Swapping side chains in a minibinder against an anti-sigma factor antagonist

The target is an anti-sigma factor antagonist from Cyanobacteriota.

Target sequence: MSCFLITNILLRSIRGFGPITELQRLTVSLRGGFERKKGCLVFYFTGQLDAYSEKQFTDFVNDVLSSNKLPIVLDLTKIDFIDSSGLGAMVHSAKKCKKDKRSFVVVGNPRVIQTIKLVRLEDFLHVAADLNAALTQLAA

Starting binder: DLSRFRRMLREAVAKVRRKHGAEKAQFLKQAGDLWLLAADADPSLEGQLIRNLKEIMRDALGIDYDEFMAEN

This is the structural model for those sequences.
């Protein structure tokens, strides 16, 4: 299993099956990584997506997206906490993808999804039930 | 029209701040700002913003918009 910085994650695109064993620390409270899977970029995050981490989240996603036009999935199933600033970062990323005609889907845990639904953003963010559903939706 | 929604949101946030406190007002303002950001990217959302405002005040804050805004 790969255990790497952003640059090393790109070089380790051949990671096998199983969970991501190491993500890059984006700030003290947020780790992130990505892989190419079934023609999509899948972003994985753990920790907190809030006012203290939203910039690092946004910068990480934008940096990865600058070199390609692949559809993306934000896999937020391991996010422990999200607030309005974190939602704002997600909406900003979705807005950028929509302007670039890039498909965007979110997968999350019950708490993250409940928060998205409370503010009525589940359709705009294209929430999917799980990662496999997201990848199937994007492959079509 | 987004200008009507922006005015309604501003007025509701101000009144919620007076009657229910800064925390509920900040939540409502943050939700409204998120909807405006999304509507900038997807104009088809504009037609539901006023409904969203009323629904989130009811469901998250326990406030009936129409009765609340009619009071002085």
């Amino acid at each position: 299993m790969s255990c790497f910085l952003i640059t090393n994650i790109l070089l380790r695109s051949i990671r096998g099956f199983g969970p991501i064993t190491e993500l890059q620390r984006l700030t003290v409270s947020l780790r992130g990584g990505f892989e190419r899977k079934k023609g999509c970029l899948v972003f994985y995050f753990t920790g907190q997506l809030d006012a203290y981490s939203e910039k690092q989240f946004t910068d990480f996603v934008n940096d990865v997206l600058s070199s390609n036009k692949l559809p993306i999935v934000l896999d937020l199933t391991k996010i422990d906490f999200i607030d309005s600033s974190g939602l704002g970062a997600m909406v900003h990323s979705a807005k950028k993808c929509k302007k670039d005609k890039r498909s965007f889907v979110v997968v999350g845990n019950p708490r993250v999804i409940q928060t998205i639904k409370l503010v009525r953003l589940e359709d705009f963010l294209h929430v999917a039930a799980d990662l496999n559903a997201a990848l199937t939706q994007l492959a079509a | 029209d987004l200008s009507r929604f922006r005015r309604m949101l501003r007025e509701a946030v101000a009144k919620v701040r007076r009657k229910h406190g800064a925390e509920k007002a900040q939540f409502l303002k943050q939700a409204g700002d998120l909807w405006l950001l999304a509507a900038d990217a997807d104009p088809s959302l504009e037609g539901q913003l006023i409904r969203n405002l009323k629904e989130i005040m009811r469901d998250a804050l326990g406030i009936d918009y129409d009765e609340f805004m009619a009071e002085n």

Every structure and outcome here is computed rather than measured.

The first step is D40Y, in a binder loop where Asp40 forms a salt bridge with the target's Lys95. It scores below the starting design, which remains the incumbent. Tyrosine only grazes Lys95, and binder Leu37 loses its contact there too. Giving up the charge pair is the likely cost.

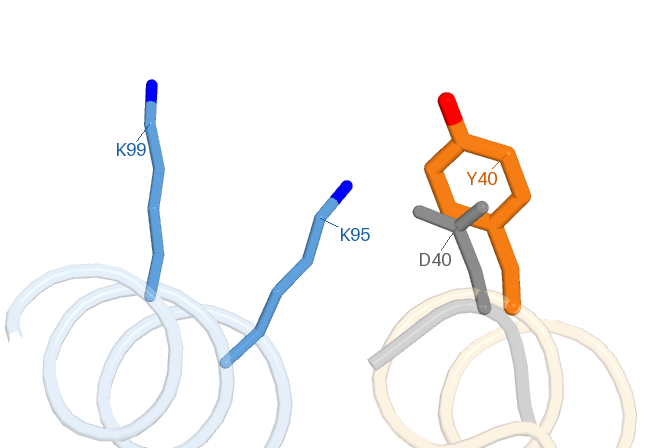
D40Y beside target Lys95 and Lys99, with the old side chain gray, the new one orange and target residues blue. The close-ups each come from a single predicted structure, whose polar contacts are dashed; the text counts only contacts that most of the models share.

L37F/D40R replaces that same aspartate along with Leu37, which lies on binder helix 2 against target Val91, His92 and Lys95. Predicted binding is far weaker, and no reliable bound arrangement emerges. Arginine may repel Lys95, though the two swaps cannot be judged separately.

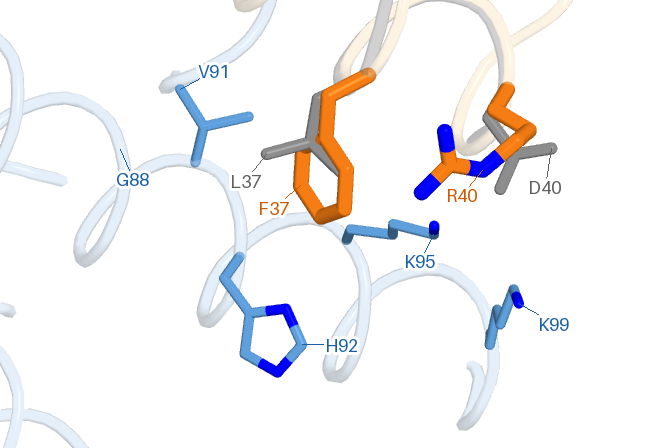
L37F/D40R laid onto the earlier design's pose, near target Val91, His92, Lys95 and Lys99.

W35K replaces a helix 2 tryptophan that hydrogen-bonds to the backbone of target Val119. The swap is expected to enhance affinity and joins the incumbent. Lysine bonds instead to the backbone of target Arg120 and rests against that residue. A slim, flexible chain may fit here better than a bulky ring.

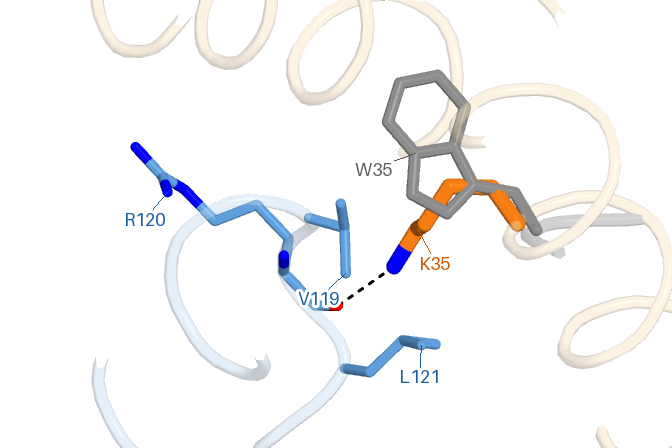
W35K with target Val119, Arg120 and Leu121.

On binder helix 3, A60N changes an alanine that touches target Leu118. It comes out behind in the prediction. Asparagine trades that packing for a hydrogen bond to the Leu118 backbone, while binder Lys35 stops leaning on target Arg120. The bond probably does not repay stripping water from a polar group.

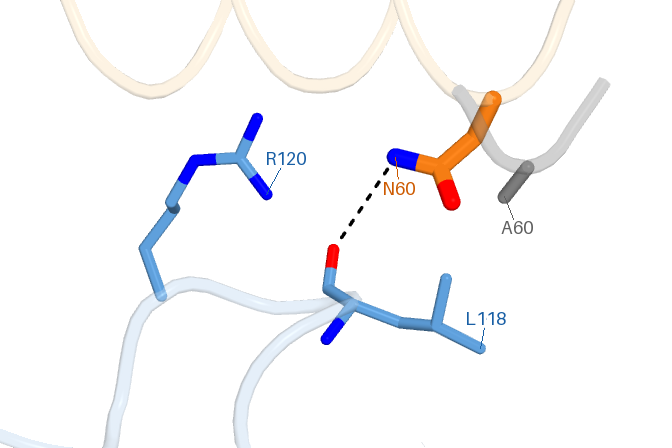
A60N with target Leu118 and Arg120.

Next is A38Y, where the binder's helix 2 alanine meets target Phe124. The variant scores far below the incumbent. Tyrosine reaches target Leu121 as well as Phe124, and neighbors gain contacts, but binder Gln30 loses its hydrogen bond to target Ser84, and binder Leu34 and Lys35 lose packing. The ring seems to shift the helix.

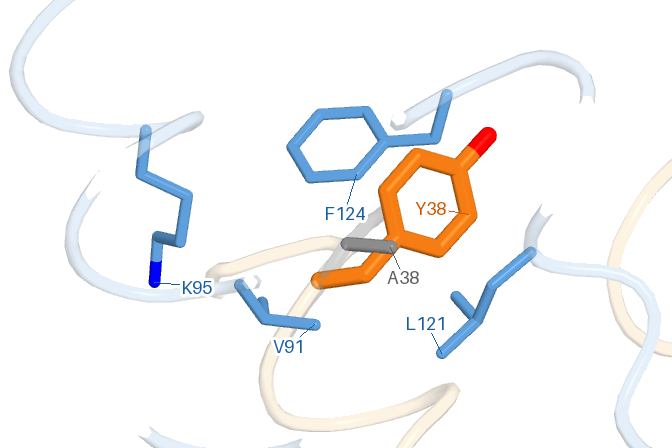
A38Y among target Val91, Lys95, Leu121 and Phe124.

A38L puts leucine in place of that same alanine facing target Phe124. Predicted affinity falls sharply. Leucine contacts target Val91, Leu121 and Phe124, but the binder loop suffers: Ala41 leaves target Lys95 and Phe124, and Asp42 leaves target Lys98. Together, the two swaps suggest room for only a small side chain.

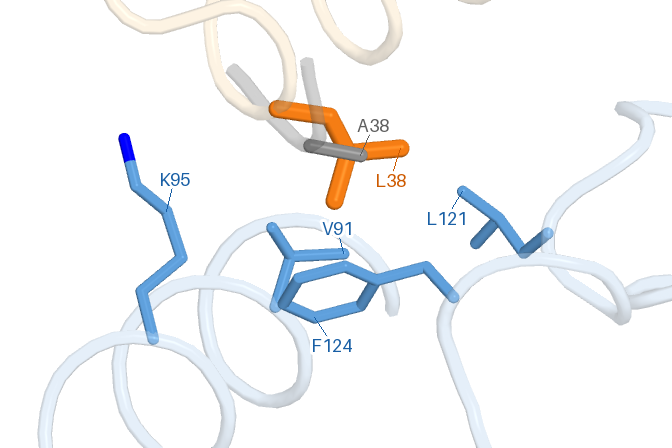
A38L among target Val91, Lys95, Leu121 and Phe124.

L37Y changes the binder leucine now resting on target Val91 and His92. The prediction is about level, so the incumbent stays. Tyrosine keeps both contacts and adds hydrogen bonds with target His92 and Lys95, the latter involving backbone. Packing lost at binder Leu34, Lys35 and Ala41 may cancel those gains.

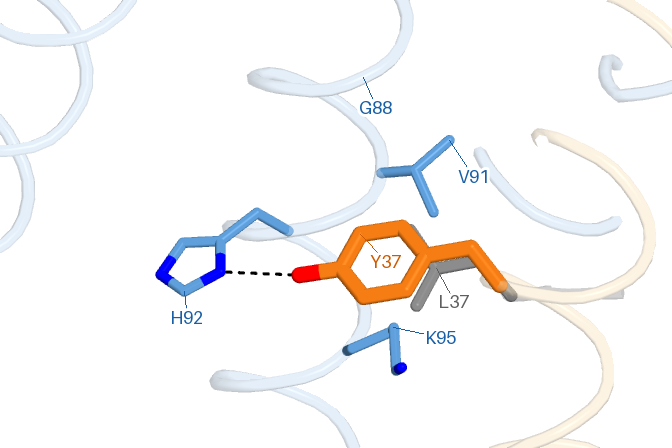
L37Y with target Gly88, Val91, His92 and Lys95.

A31F replaces a helix 2 alanine lying against target Val119. It comes out far behind in the prediction. Phenylalanine still touches Val119, but binder Ile56 moves from there to target Leu118, and binder Leu34 loses target Leu121. The ring probably crowds a close-fitting spot.

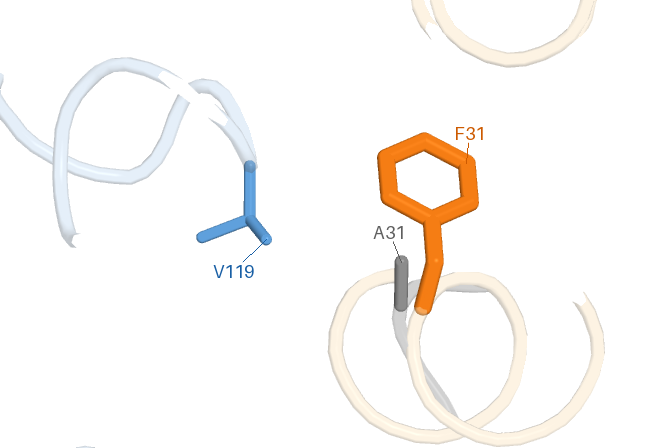
A31F with target Val119.

In N52R, the residue swapped is a helix 3 asparagine that sits against target Arg120. This is expected to reduce affinity greatly. The new arginine keeps the contact but brings two positive charges together, and binder Lys35 loses its packing there. Repulsion is the likeliest explanation.

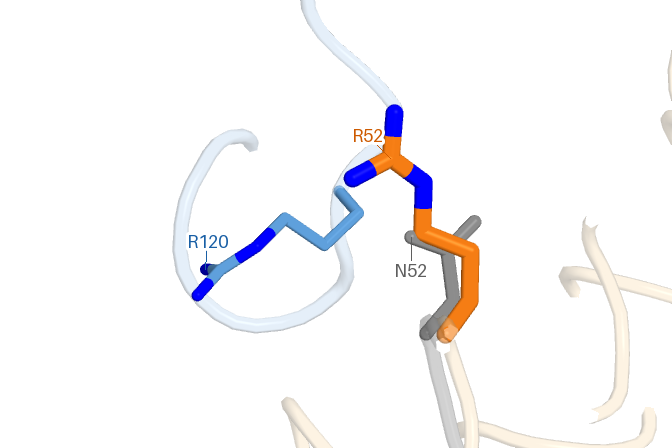
N52R with target Arg120.

Q30T/L34K alters binder Gln30, hydrogen-bonded to target Ser84, and binder Leu34, nestled against target Leu87 and Leu121. The pair scores far below the incumbent, and the binder cannot be placed with confidence. Burying lysine among leucines is plausibly costly, and threonine may be too short to reach Ser84, but neither swap is tested alone.

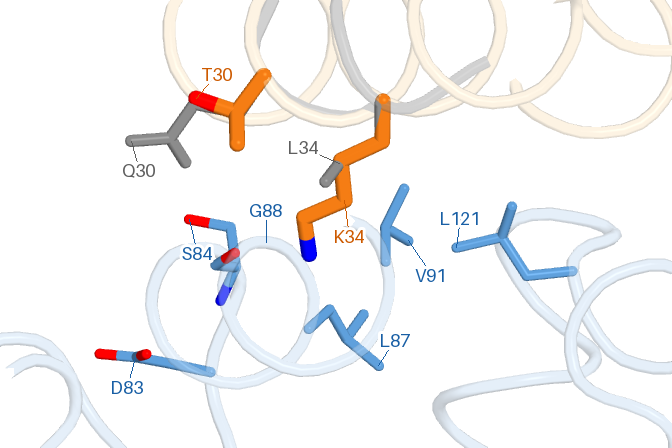
Q30T/L34K laid onto the earlier design's pose, near target Ser84, Leu87, Val91 and Leu121.

D42P/E55L removes a binder loop aspartate touching target Lys98 and Phe124, plus a helix 3 glutamate salt-bridged to target Arg120. Predicted binding is weaker. Proline makes no lasting contact, neighboring Ala41 loses its own, and leucine meets Arg120 without balancing its charge. Either the altered loop or the missing bridge could be responsible.

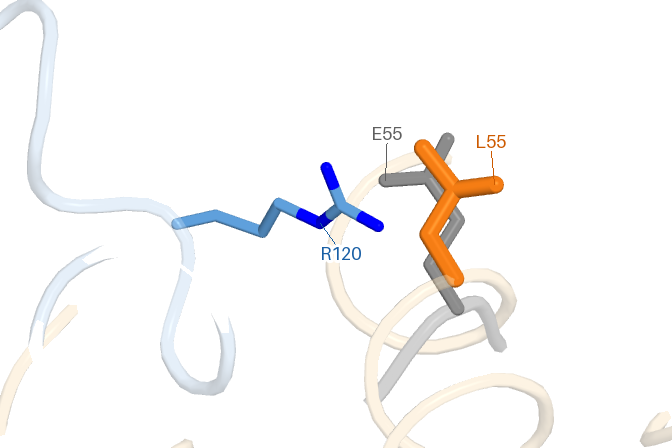
E55L with target Arg120.

Q30E/K35L changes the binder glutamine bonded to target Ser84 and the lysine bonded to the backbone of target Arg120. It comes out ahead in the prediction, and both swaps carry forward. Glutamate keeps the Ser84 bond, while leucine only brushes target Val119, Arg120 and Leu121. Binder Phe27 gains contact with target Leu118, as does binder Ile56 with Arg120. Removing a positive charge near Arg120 may help, as may a stronger hydrogen-bond acceptor at Ser84, but the credit cannot be divided.

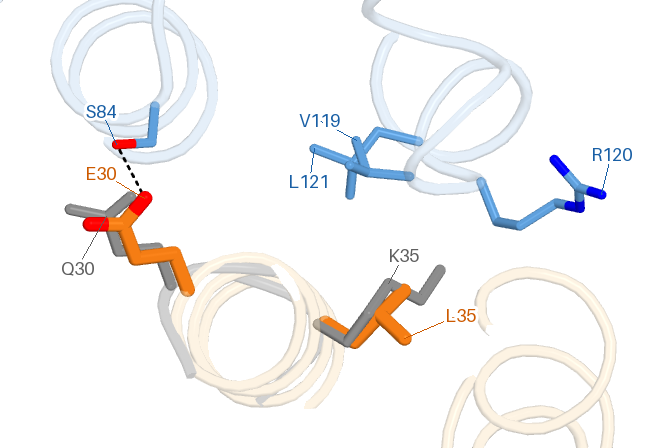
Q30E/K35L with target Ser84, Val119, Arg120 and Leu121.

A31V returns to the binder alanine against target Val119. The variant scores below the new incumbent. Valine holds that contact and binder Leu35 and Asn52 gain others, but binder Ala60 parts from target Leu118. Even modest extra bulk here seems to disturb the fit.

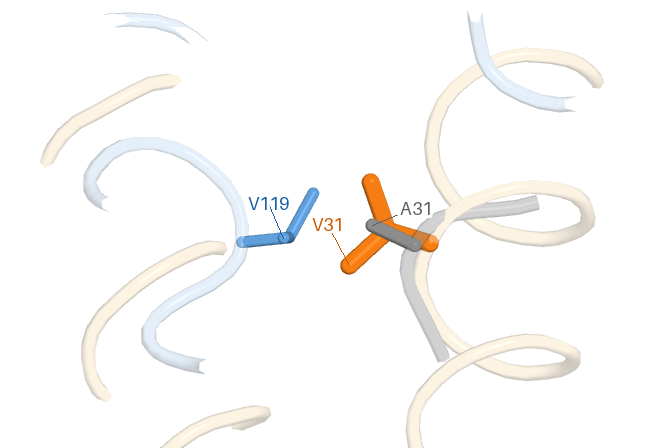
A31V with target Val119.

I56L exchanges a helix 3 isoleucine, in contact with target Val119 and Arg120, for its isomer. The swap is expected to reduce affinity. Leucine retains only Val119, and binder Phe27 loses target Leu118. Since both side chains are similarly hydrophobic, shape probably makes the difference.

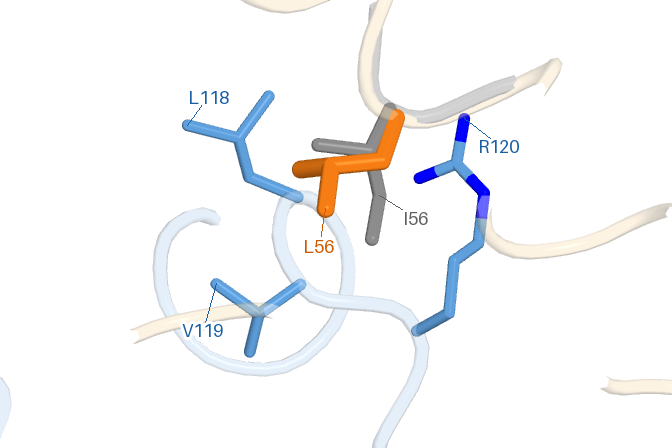
I56L with target Leu118, Val119 and Arg120.

L35Q/L37Q replaces two binder leucines, the first skimming target Val119, Arg120 and Leu121, the second lying on target Val91 and His92. Predicted binding is essentially unchanged, and the leucines stay. Gln35 hydrogen-bonds to the backbones of Val119 and Arg120, whereas Gln37 makes only glancing contacts. A gain at one site may offset a loss at the other.

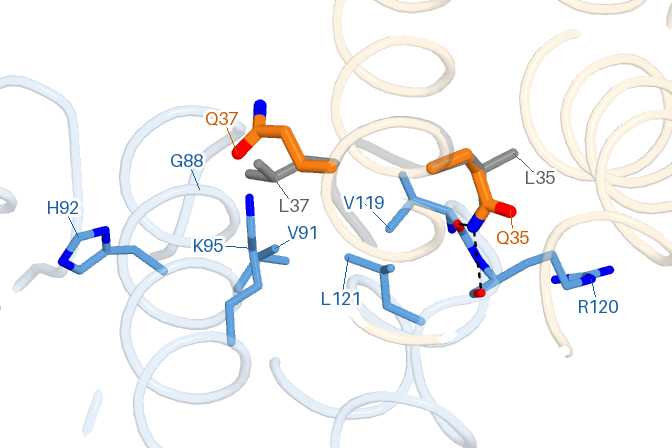
L35Q/L37Q with target Val91, His92, Lys95, Val119 and Arg120.

L37T/D59K swaps the binder leucine on target Val91 and His92, along with a helix 3 aspartate salt-bridged to target Arg120. It falls far behind in the prediction. Threonine keeps Val91 but loses His92. Lysine puts positive charge beside Arg120, and the bridge from binder Glu55 disappears too. Repulsion would agree with N52R, although threonine may share the blame.

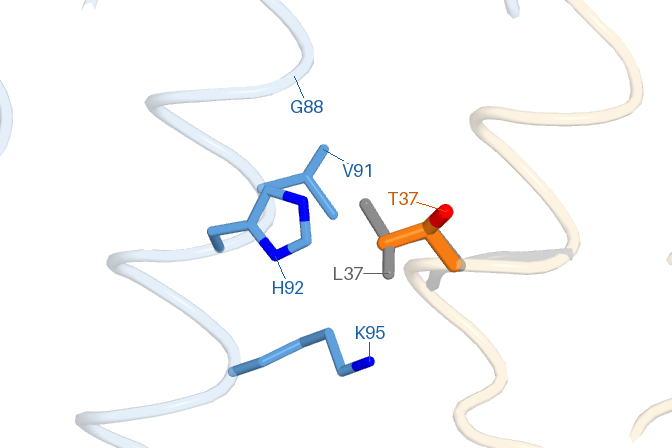
L37T with target Gly88, Val91, His92 and Lys95.

A41G/Q48E changes a binder loop alanine touching target Lys95 and Phe124, and a helix 3 glutamine with no consistent target contact. The pair scores above the incumbent and is kept. Neither new residue steadily touches the target, so the contacts do not explain the gain.

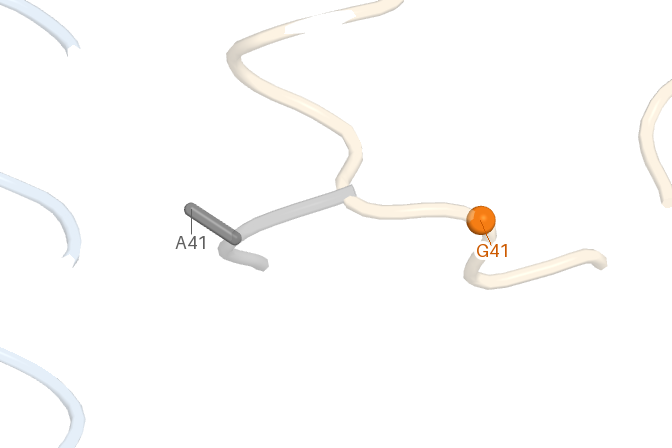
A41G, with the old binder laid onto the new pose and no target residue close enough to draw.

L35F/L37F replaces binder Leu35, lightly touching target Val119, Arg120 and Leu121, and binder Leu37, now against target Gly88, Val91 and His92. Predicted binding is much weaker. Phe35 presses more fully on the same residues, Phe37 trades packing on Gly88 for target Lys95, and binder Leu34 shifts from target Ser84 to Leu121. Since tyrosine is tolerated at 37 and tryptophan trails lysine at 35, the ring at 35 is the likelier problem, though this step does not isolate it.

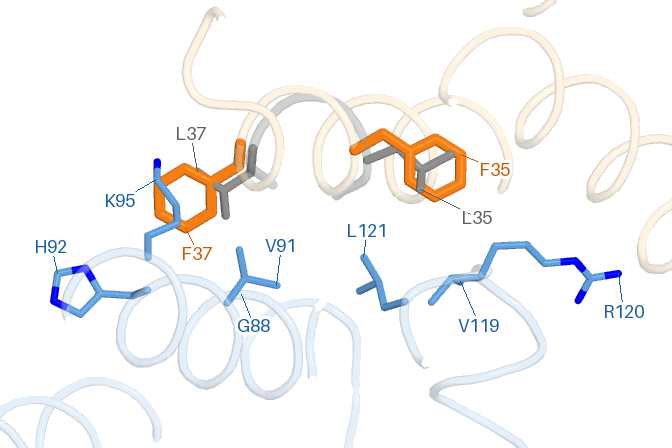
L35F/L37F with target Gly88, Val91, His92, Lys95, Val119, Arg120 and Leu121.

The best design overall carries Q30E/W35L/A41G/Q48E relative to the start. It scores far above the starting binder, and its interface is predicted with confidence.

Final binder: DLSRFRRMLREAVAKVRRKHGAEKAQFLKEAGDLLLLAADGDPSLEGELIRNLKEIMRDALGIDYDEFMAEN

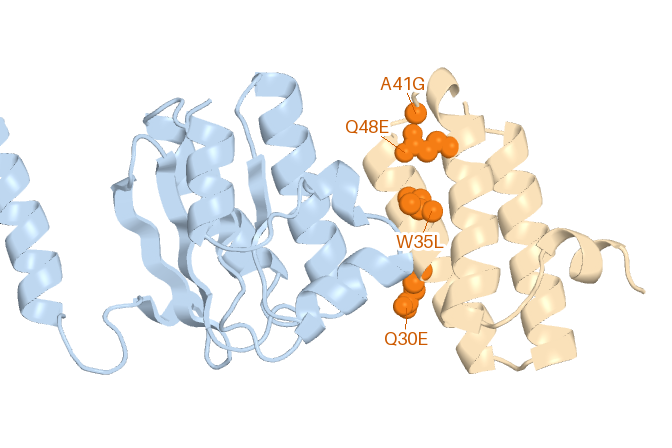
The whole final complex, with the target pale blue, the binder pale orange and side chains that differ from the start as orange spheres.

Against this target, the predictions favor a close-fitting hydrophobic face. On binder helix 2, Leu34 covers target Leu87, and Leu37 covers target Gly88, Val91 and His92, with tyrosine an even trade at 37. Binder Phe27, Ala31 and Ile56 gather around target Val119, while binder Ala38 meets target Phe124 and binder Ala60 meets target Leu118. Alanine beats every replacement tried at 31, 38 and 60, and isoleucine beats leucine at 56.

Around that face, they favor acidic binder residues: Glu55 and Asp59 paired with target Arg120, Asp40 paired with target Lys95, and Glu30 hydrogen-bonded to target Ser84. Binder position 52 does better with neutral asparagine than arginine, and position 35 appears to prefer a nonaromatic chain. The predictions argue against adding positive charge to helix 3 near target Arg120, and probably against burying a charge at binder position 34. They also discourage enlarging a side chain just to add contacts, since here its neighbors repeatedly lose theirs.